Interviewer: The target is a halobacterial output domain-containing protein from Haloarcula.

Its sequence is: MHIHSDESDEVDAERRYNRVLSAIYQQTSPMQRPGVTLETVCLTLVAHGSFERTGVKASLQAALDNDDAIAYKDEDGQLRFALLTDDSVDRLVAEYPEVADHDTIREYREDP

The starting nanobody is: EVQLVESGGGLVQAGGSLRLSCVASGIIIDGRLMAWYRQPPGNERDWVATITKGYTFYADSVKGRFTVSRDNAKNTLYLQMNSLEPEDTATYYCWDFLHEIWGQGTLVTVSS

Structure prediction before any mutation:
């Protein structure tokens, strides 16, 4: 069904933000490295969804700004985005010990 | 419109130091995911360093010699390069994740 809407761009951005966080959660395997690449998020939300790549990137940057996620480089040199949760942080620090020095990780672990 | 302008490149003897600047306009760089890349003559662009909120990652080839920082008051990203080697000869670019914007580059030539 096609819906005509005068909804503000802010409502659409909030929906996209939540969908980006959900995509990171759903695409992160509990048995693999935490976080996902931009391309994985875009496959779900842009290629198979209705969002624009630039909007998805804006939501990822906002997630970093809000401390809902962190970014890191994996061993293959790819940029990954992981949610800032107890499980994700524990797995990330176990796999990539140098990330424990990340200010956001230290603050998260000190102020639960 | 977002723009990035690199400067500070030049000719330097091996063992010397240079500080590159990347002045941003159209965005506020505080907390932004940004990177430095370099392109040696006749070669592909190589990753040098990535700065995120609270942490900076470096390529193995520059660790201990290069430092990324930012001056939020001047909206400027820096690359301090010490103990320069001829292999560091390249055009250096800064990069912005959100808009996928590159600067025009600044040439660094390290003579033996």
């Amino acid at each position: 069904m096609h819906i005509h809407s005068d909804e503000s761009d802010e409502v659409d951005a909030e929906r996209r933000y939540n969908r980006v966080l959900s995509a990171i959660y759903q695409q992160t395997s509990p048995m693999q490295r935490p976080g996902v690449t931009l391309e994985t998020v875009c496959l779900t939300l842009v290629a198979h969804g209705s969002f624009e790549r630039t909007g998805v990137k804006a939501s990822l940057q906002a997630a970093l700004d809000n401390d809902d996620a962190i970014a890191y480089k994996d061993e293959d040199g790819q940029l990954r985005f992981a949610l800032l949760t107890d499980d994700s942080v524990d797995r990330l620090v176990a796999e990539y010990p140098e990330v424990a020095d990340h200010d956001t990780i230290r603050e998260y672990r000190e102020d639960p | 419109e977002v723009q990035l302008v690199e400067s500070g490149g030049g000719l330097v003897q091996a063992g010397g130091s240079l500080r590159l600047s990347c002045v941003a306009s159209g965005i506020i760089i505080d907390g932004r995911l940004m990177a430095w890349y370099r392109q040696p003559p006749g070669n592909e662009r190589d990753w040098v360093a990535t700065i995120t909120k609270g942490y900076t990652f470096y390529a193995d080839s520059v660790k201990g010699r290069f430092t990324v920082s930012r001056d939020n008051a001047k909206n400027t990203l820096y690359l301090q390069m010490n103990s320069l080697e001829p292999e560091d000869t390249a055009t250096y670019y800064c990069w912005d994740f959100l808009h996928e914007i590159w600067g025009q580059g600044t040439l660094v030539t390290v003579s033996s």

Designer: The structures and binding effects described here, however plausible, are computed rather than measured.

Interviewer: Numbering each chain sequentially, what does Gly54→Gln/Phe97→Val do to the binder?

Designer: The modelled interaction gets much weaker, so the starting design remains the running best. Gly54, in CDR2, makes a backbone hydrogen bond with target Asp103, and Phe97, in CDR3, rests against target Lys57, Leu60, Leu79 and Phe81. The mutant has no reliable placement. Valine may be too small for that largely hydrophobic patch, but either replacement could be responsible.

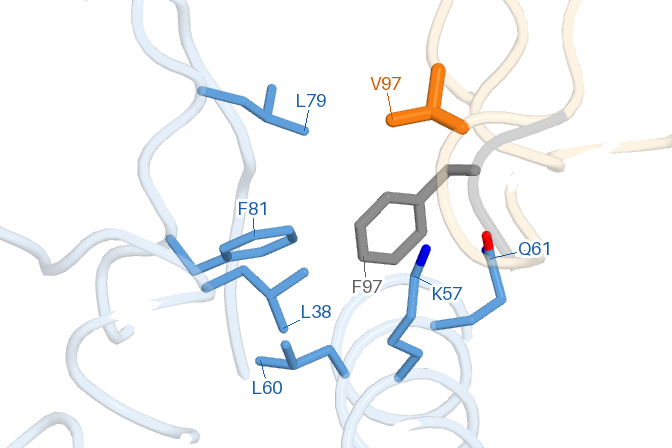
Phe97→Val is overlaid on the earlier pose, with the old side chain gray, the new one orange and target residues, including Leu60, Leu79 and Phe81, blue. Each close-up shows one of several predicted models, with close polar atoms joined by dashes; the text goes by what most predictions agree on, which may be fewer bonds.

Interviewer: What about Glu100→Asp in CDR3?

Designer: It outperforms in silico and becomes the running best. Glutamate forms salt bridges with target Arg53 and Lys57, whereas the shorter aspartate only grazes Lys57. These contacts don't explain the gain.

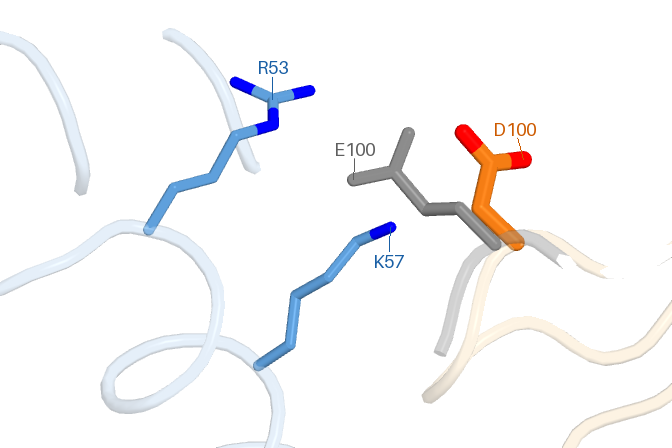
Glu100→Asp is shown with target Arg53 and Lys57.

Interviewer: And Leu98→Phe/Asp100→Tyr, in the same loop?

Designer: That is a far poorer predicted binder. Leu98 lies against Lys57 and Ala58 on a target helix, with Asp100 at the margin. With both replaced, no convincing complex emerges, perhaps because the loop cannot accommodate the added rings together.

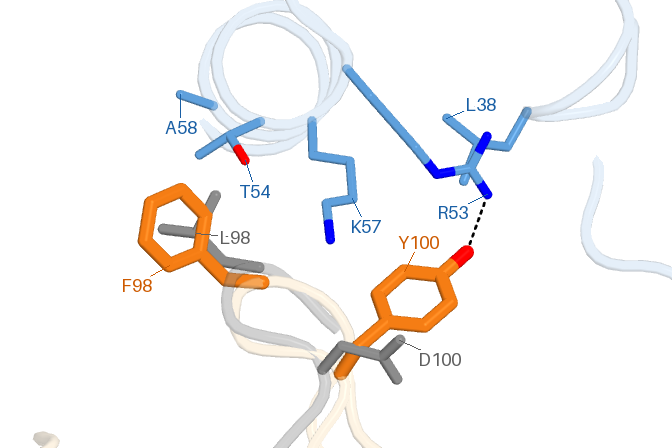
Leu98→Phe/Asp100→Tyr appears beside target Arg53, Lys57 and Ala58.

Interviewer: How does Lys53→Phe in CDR2 fare?

Designer: It underperforms badly in silico. Lysine hydrogen-bonds to the backbone of target Asp65 and forms a salt bridge with Asp67, while the mutant's position is uncertain. A nonpolar ring can supply neither interaction, so it probably suits this acidic patch poorly.

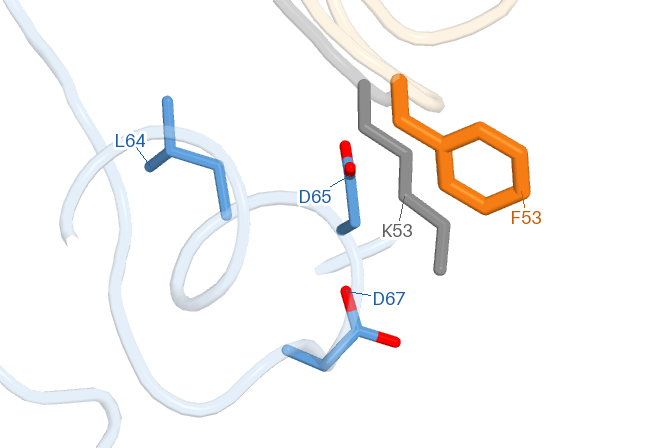
Lys53→Phe is drawn with target Leu64, Asp65 and Asp67.

Interviewer: What happens next door with Gly54→Arg?

Designer: The modelled interaction gets weaker. In the running best, glycine only brushes target His102, Asp103 and Thr104. Arginine forms salt bridges with target Asp67 and Glu107, but binder Lys53 loses its own bridge to Asp67. The neighbouring positive charges may be competing for one partner.

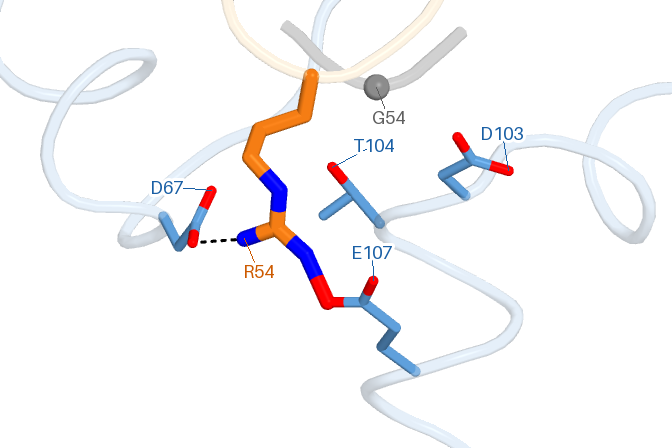
Gly54→Arg is shown among target Asp67, Asp103, Thr104 and Glu107.

Interviewer: What does Leu33→Thr do in CDR1?

Designer: The modelled interface deteriorates sharply. Leucine nestles against target Leu64, Leu79 and Phe81, and its backbone hydrogen-bonds to Gln61. The mutant cannot be placed reliably, plausibly because the shorter, polar threonine covers those hydrophobic residues poorly.

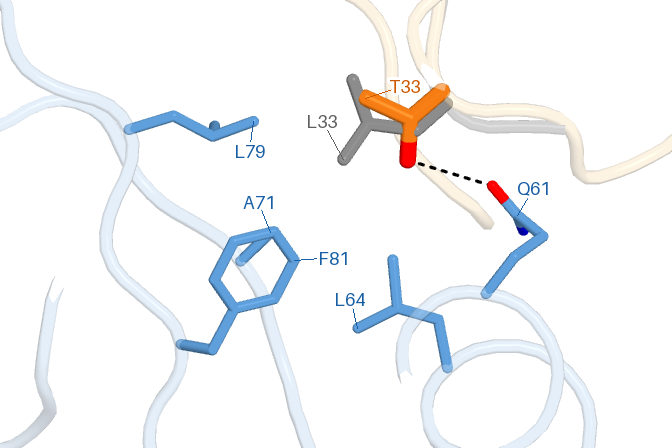
Leu33→Thr appears with target Gln61, Leu64, Leu79 and Phe81.

Interviewer: And the combination Leu33→Thr/Phe97→Lys?

Designer: It is also a much poorer predicted binder, with no dependable pose. The original side chains share target Leu79 and Phe81. Lysine would bring a charge to that nonpolar surface, but the threonine is so damaging alone that lysine's part is unclear.

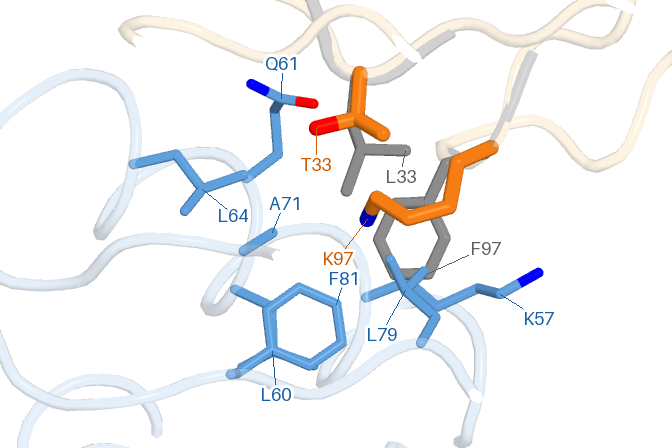
Leu33→Thr/Phe97→Lys is overlaid on the earlier pose near target Leu60, Leu64, Leu79 and Phe81.

Interviewer: What comes of Phe97→Ala/Leu98→Tyr?

Designer: The modelled interaction gets far weaker, and the binding arrangement becomes uncertain. Alanine removes the ring that meets target Leu60, Leu79 and Phe81, while tyrosine adds bulk where leucine meets Lys57 and Ala58. I suspect the lost ring, though this mutant doesn't isolate it.

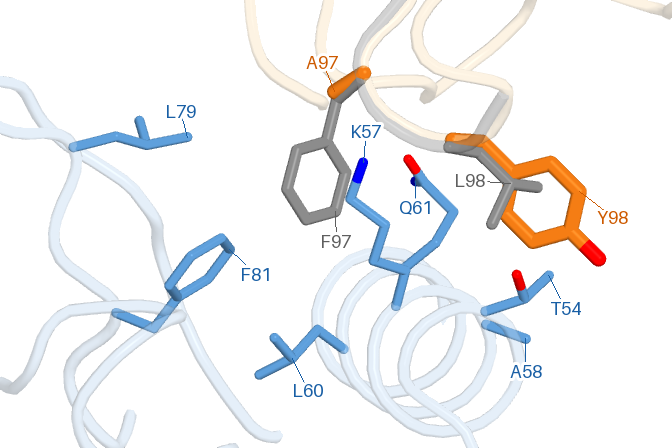
Phe97→Ala/Leu98→Tyr is laid onto the earlier pose beside target Lys57, Ala58, Leu60 and Phe81.

Interviewer: How about Phe57→Asn in the binder's CDR2?

Designer: It performs about the same in silico and isn't kept. The ring lies along target strand residues Ala71, Tyr72 and Lys73. Asparagine instead hydrogen-bonds to the Lys73 backbone, and binder Tyr55 gains contact with target Tyr72. Those gains may offset the lost packing.

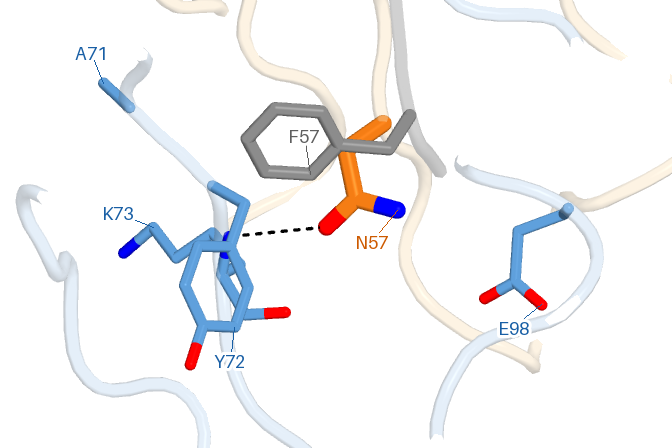
Phe57→Asn is shown with target Ala71, Tyr72 and Lys73.

Interviewer: What is the effect of Leu33→Phe?

Designer: The mutant underperforms by a wide margin in silico. It retains the backbone bond to target Gln61 and the contacts with Leu64, Leu79 and Phe81, and even reaches Ala71. The contacts alone don't explain the loss, although the site may fit leucine's shape better than a larger, rigid ring.

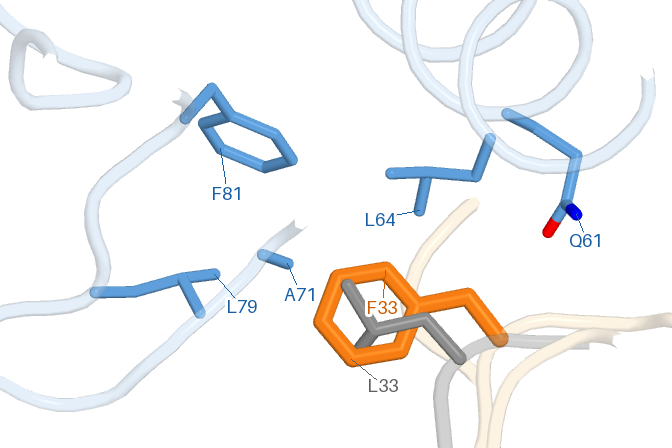
Leu33→Phe is drawn among target Leu64, Ala71, Leu79 and Phe81.

Interviewer: And Thr52→Pro in CDR2?

Designer: The modelled interface deteriorates. Proline sits against target Ala71, which threonine hardly reaches, while binder Phe57 trades target Lys73 for Val99. Proline's constrained backbone may shift the loop unfavorably.

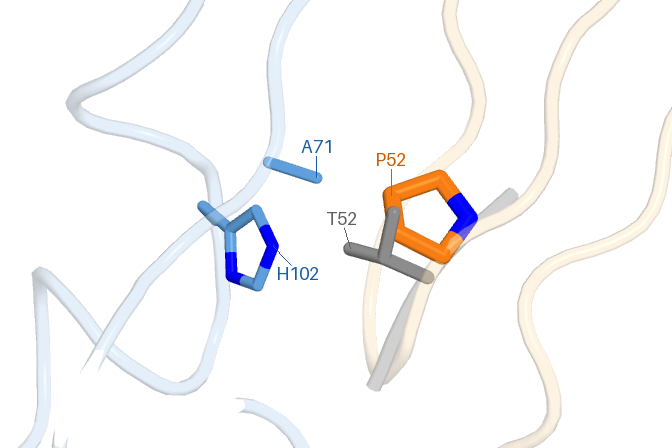
Thr52→Pro appears beside target Ala71 and His102.

Interviewer: What does Gly54→His/Tyr55→Asn do to that loop?

Designer: The modelled interaction gets stronger, and both replacements join Asp100 in the running best. Where glycine makes little contact, histidine leans on target Asp65 and hydrogen-bonds to its backbone. Tyr55 touches target Ile70, Ala71 and His102 and bonds to the Ala71 backbone. Asparagine keeps the His102 contact but bonds to the backbones of target Asp103 and Thr104, and to the Thr104 side chain.

Binder Thr52, Phe57 and Leu98 also gain contacts, although Lys53 loses its hydrogen bond and salt bridge, and Gly31 its bond to target Gln61. The new polar pair seems to suit the target's accessible backbone, but neither replacement can take the credit alone.

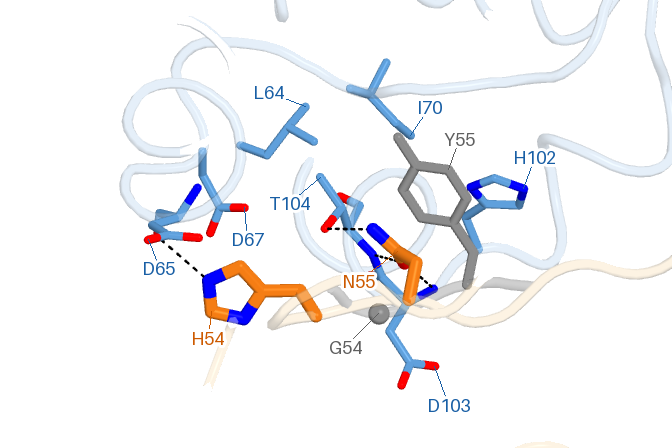
Gly54→His/Tyr55→Asn is shown with target Asp65, Asp67, His102, Asp103 and Thr104.

Interviewer: From there, how does Phe57→Glu fare?

Designer: It is a better predicted binder and is carried forward. Glutamate keeps the ring's contacts with target Tyr72 and His102, gives up Ala71 and Leu79, and hydrogen-bonds to the Lys73 backbone. Binder Gly31 regains its bond to target Gln61 and His54 reaches target Asp67, while binder Arg32, Thr52 and Phe97 lose some packing. The added bonds may outweigh both those losses and the nearby negative charge of target Glu98.

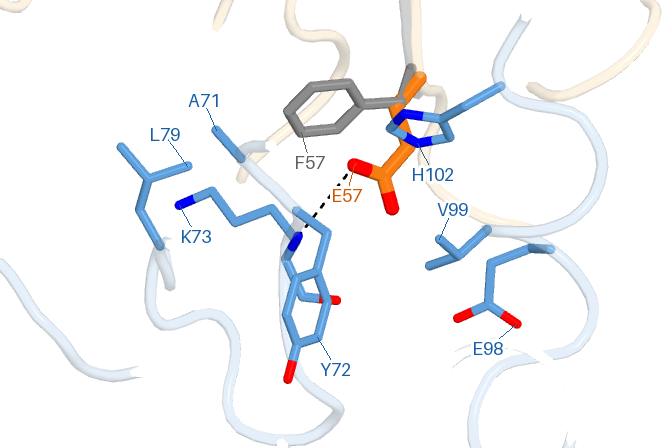
Phe57→Glu is drawn with target Tyr72, Lys73, Glu98 and His102.

Interviewer: What about Ile28→Asp in CDR1?

Designer: The modelled interaction is essentially unchanged, and isoleucine stays. Neither side chain makes lasting contact with the target, which probably explains the indifference.

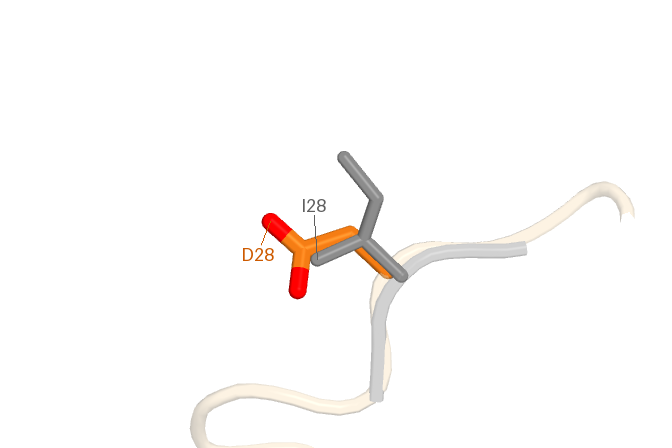
Ile28→Asp is shown with no target residue near enough to draw.

Interviewer: And Leu98→Phe on its own?

Designer: It is a comparable predicted binder, so the running best stands. The ring keeps leucine's contacts with target Lys57 and Ala58 and reaches Thr54, and its backbone bonds to Lys57. Binder Lys63 gains a salt bridge with target Glu98, and binder Phe97 trades target Leu60 for Leu38. The position seems to tolerate a larger hydrophobic group without benefiting from it.

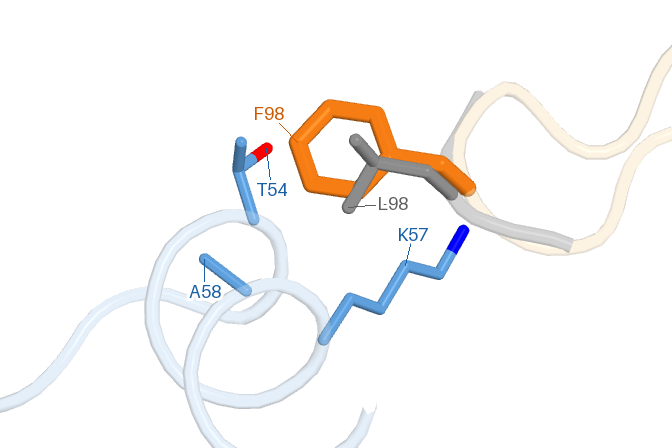
Leu98→Phe appears beside target Thr54, Lys57 and Ala58.

Interviewer: What happens with Leu98→Pro/Asp100→Asn?

Designer: The mutant underperforms severely in silico and has no trustworthy pose. Asp100 only skims target Lys57, whereas Leu98 rests on Lys57 and Ala58. Proline might remove that packing and distort the loop beside binder Phe97, though a contribution from asparagine can't be excluded.

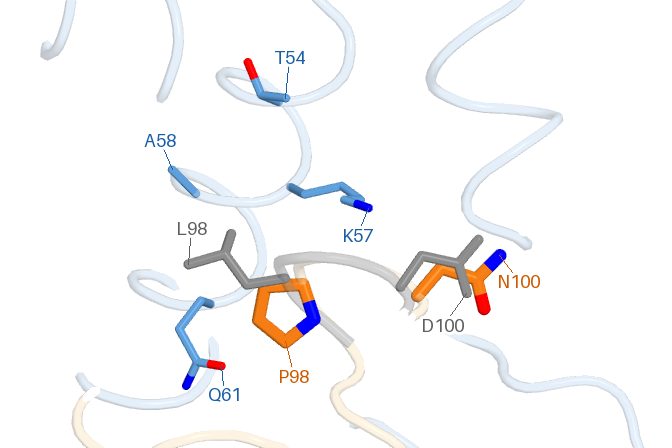
Leu98→Pro/Asp100→Asn is overlaid on the earlier pose near target Thr54, Lys57, Ala58 and Gln61.

Interviewer: How does Arg32→Leu/Phe97→Leu compare?

Designer: The modelled interface deteriorates greatly. In CDR1, Leu32 settles against target Gln61, which arginine scarcely meets. Leu97 keeps target Phe81 and gains Leu38, but loses Leu60 and both the packing and the backbone bond with Lys57. Binder Leu33 also loses target Phe81, and binder His54 its bond to Asp65 and contact with Asp67. The ring may help seat the whole binder, though both replacements could contribute.

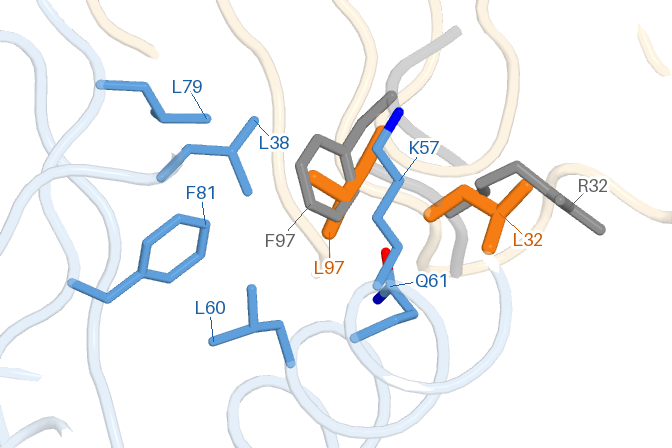
Arg32→Leu/Phe97→Leu is drawn with target Leu38, Lys57, Leu60, Gln61 and Phe81.

Interviewer: And Leu98→Asp?

Designer: The modelled interaction gets much weaker. Aspartate gives up leucine's packing on target Lys57, touches Ala58 and Gln61, and bonds to the Ala58 backbone. Binder Tyr37 loses its hydrogen bond to target Lys73, and binder Lys53 takes over from His54 at target Asp65 and Asp67. A charge in place of hydrophobic packing may shift how the binder sits.

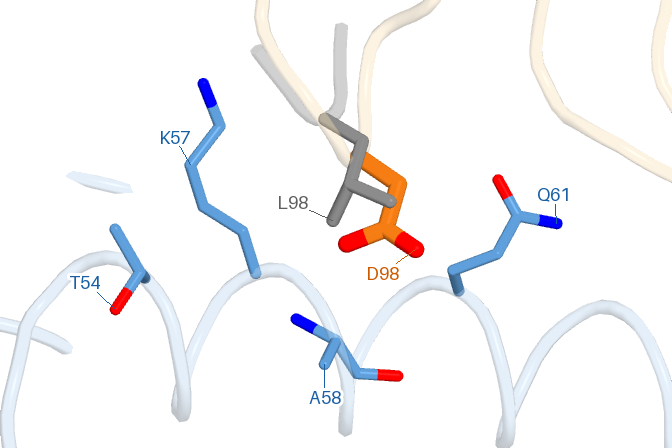
Leu98→Asp is shown among target Lys57, Ala58 and Gln61.

Interviewer: What does Arg32→Lys do?

Designer: It comes out about level in silico and isn't adopted. Lysine keeps the positive charge and meets target Gln61 more fully than arginine does, apparently to little effect.

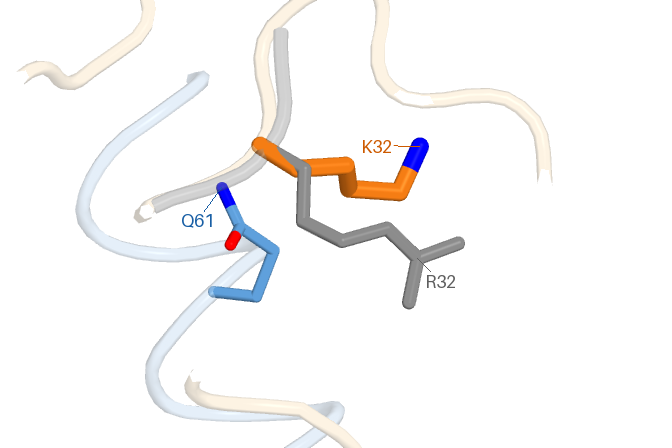
Arg32→Lys appears beside target Gln61.

Interviewer: Which design is best overall?

Designer: The one carrying Gly54→His/Tyr55→Asn/Phe57→Glu/Glu100→Asp. It is a far better predicted binder than the start, with a confidently modelled interface.

Its sequence is: EVQLVESGGGLVQAGGSLRLSCVASGIIIDGRLMAWYRQPPGNERDWVATITKHNTEYADSVKGRFTVSRDNAKNTLYLQMNSLEPEDTATYYCWDFLHDIWGQGTLVTVSS

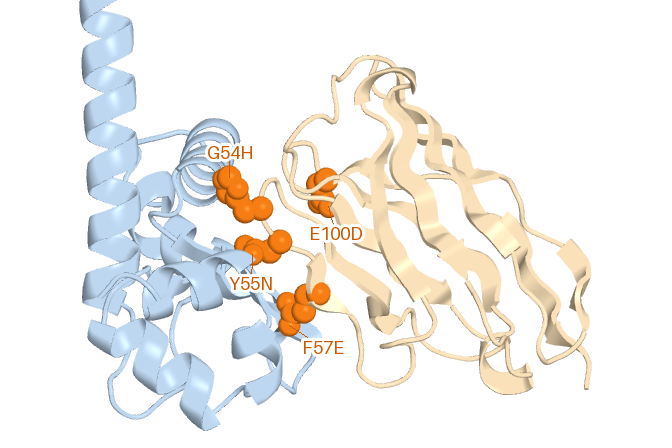
The whole complex shows the target in pale blue and the binder in pale orange, with side chains that differ from the start as orange spheres.

Interviewer: What does this target want from a binder?

Designer: The predictions favor a hydrophobic centre, with binder Leu33 against target Leu64, Leu79 and Phe81, and binder Phe97 against target Lys57, Leu60 and Phe81. Beside them, position 98 suits leucine or phenylalanine, and aspartate is preferred to glutamate at 100. The backbones of binder Gly31 and Leu33 hold target Gln61, while framework Tyr37 and Trp47 meet target Lys73.

In CDR2, they favor polar side chains that bond to the target's backbone: His54 to Asp65, together with Asn55 to Asp103 and Thr104, and Glu57 to Lys73.

They disfavor threonine or phenylalanine at binder position 33 and aspartate at 98, as well as proline at 52, phenylalanine at 53 and arginine at 54 in the original CDR2. Every mutant lacking Phe97 is a much poorer predicted binder, though each carries another replacement too. Extra contacts or salt bridges alone are no reliable sign of a stronger modelled interaction.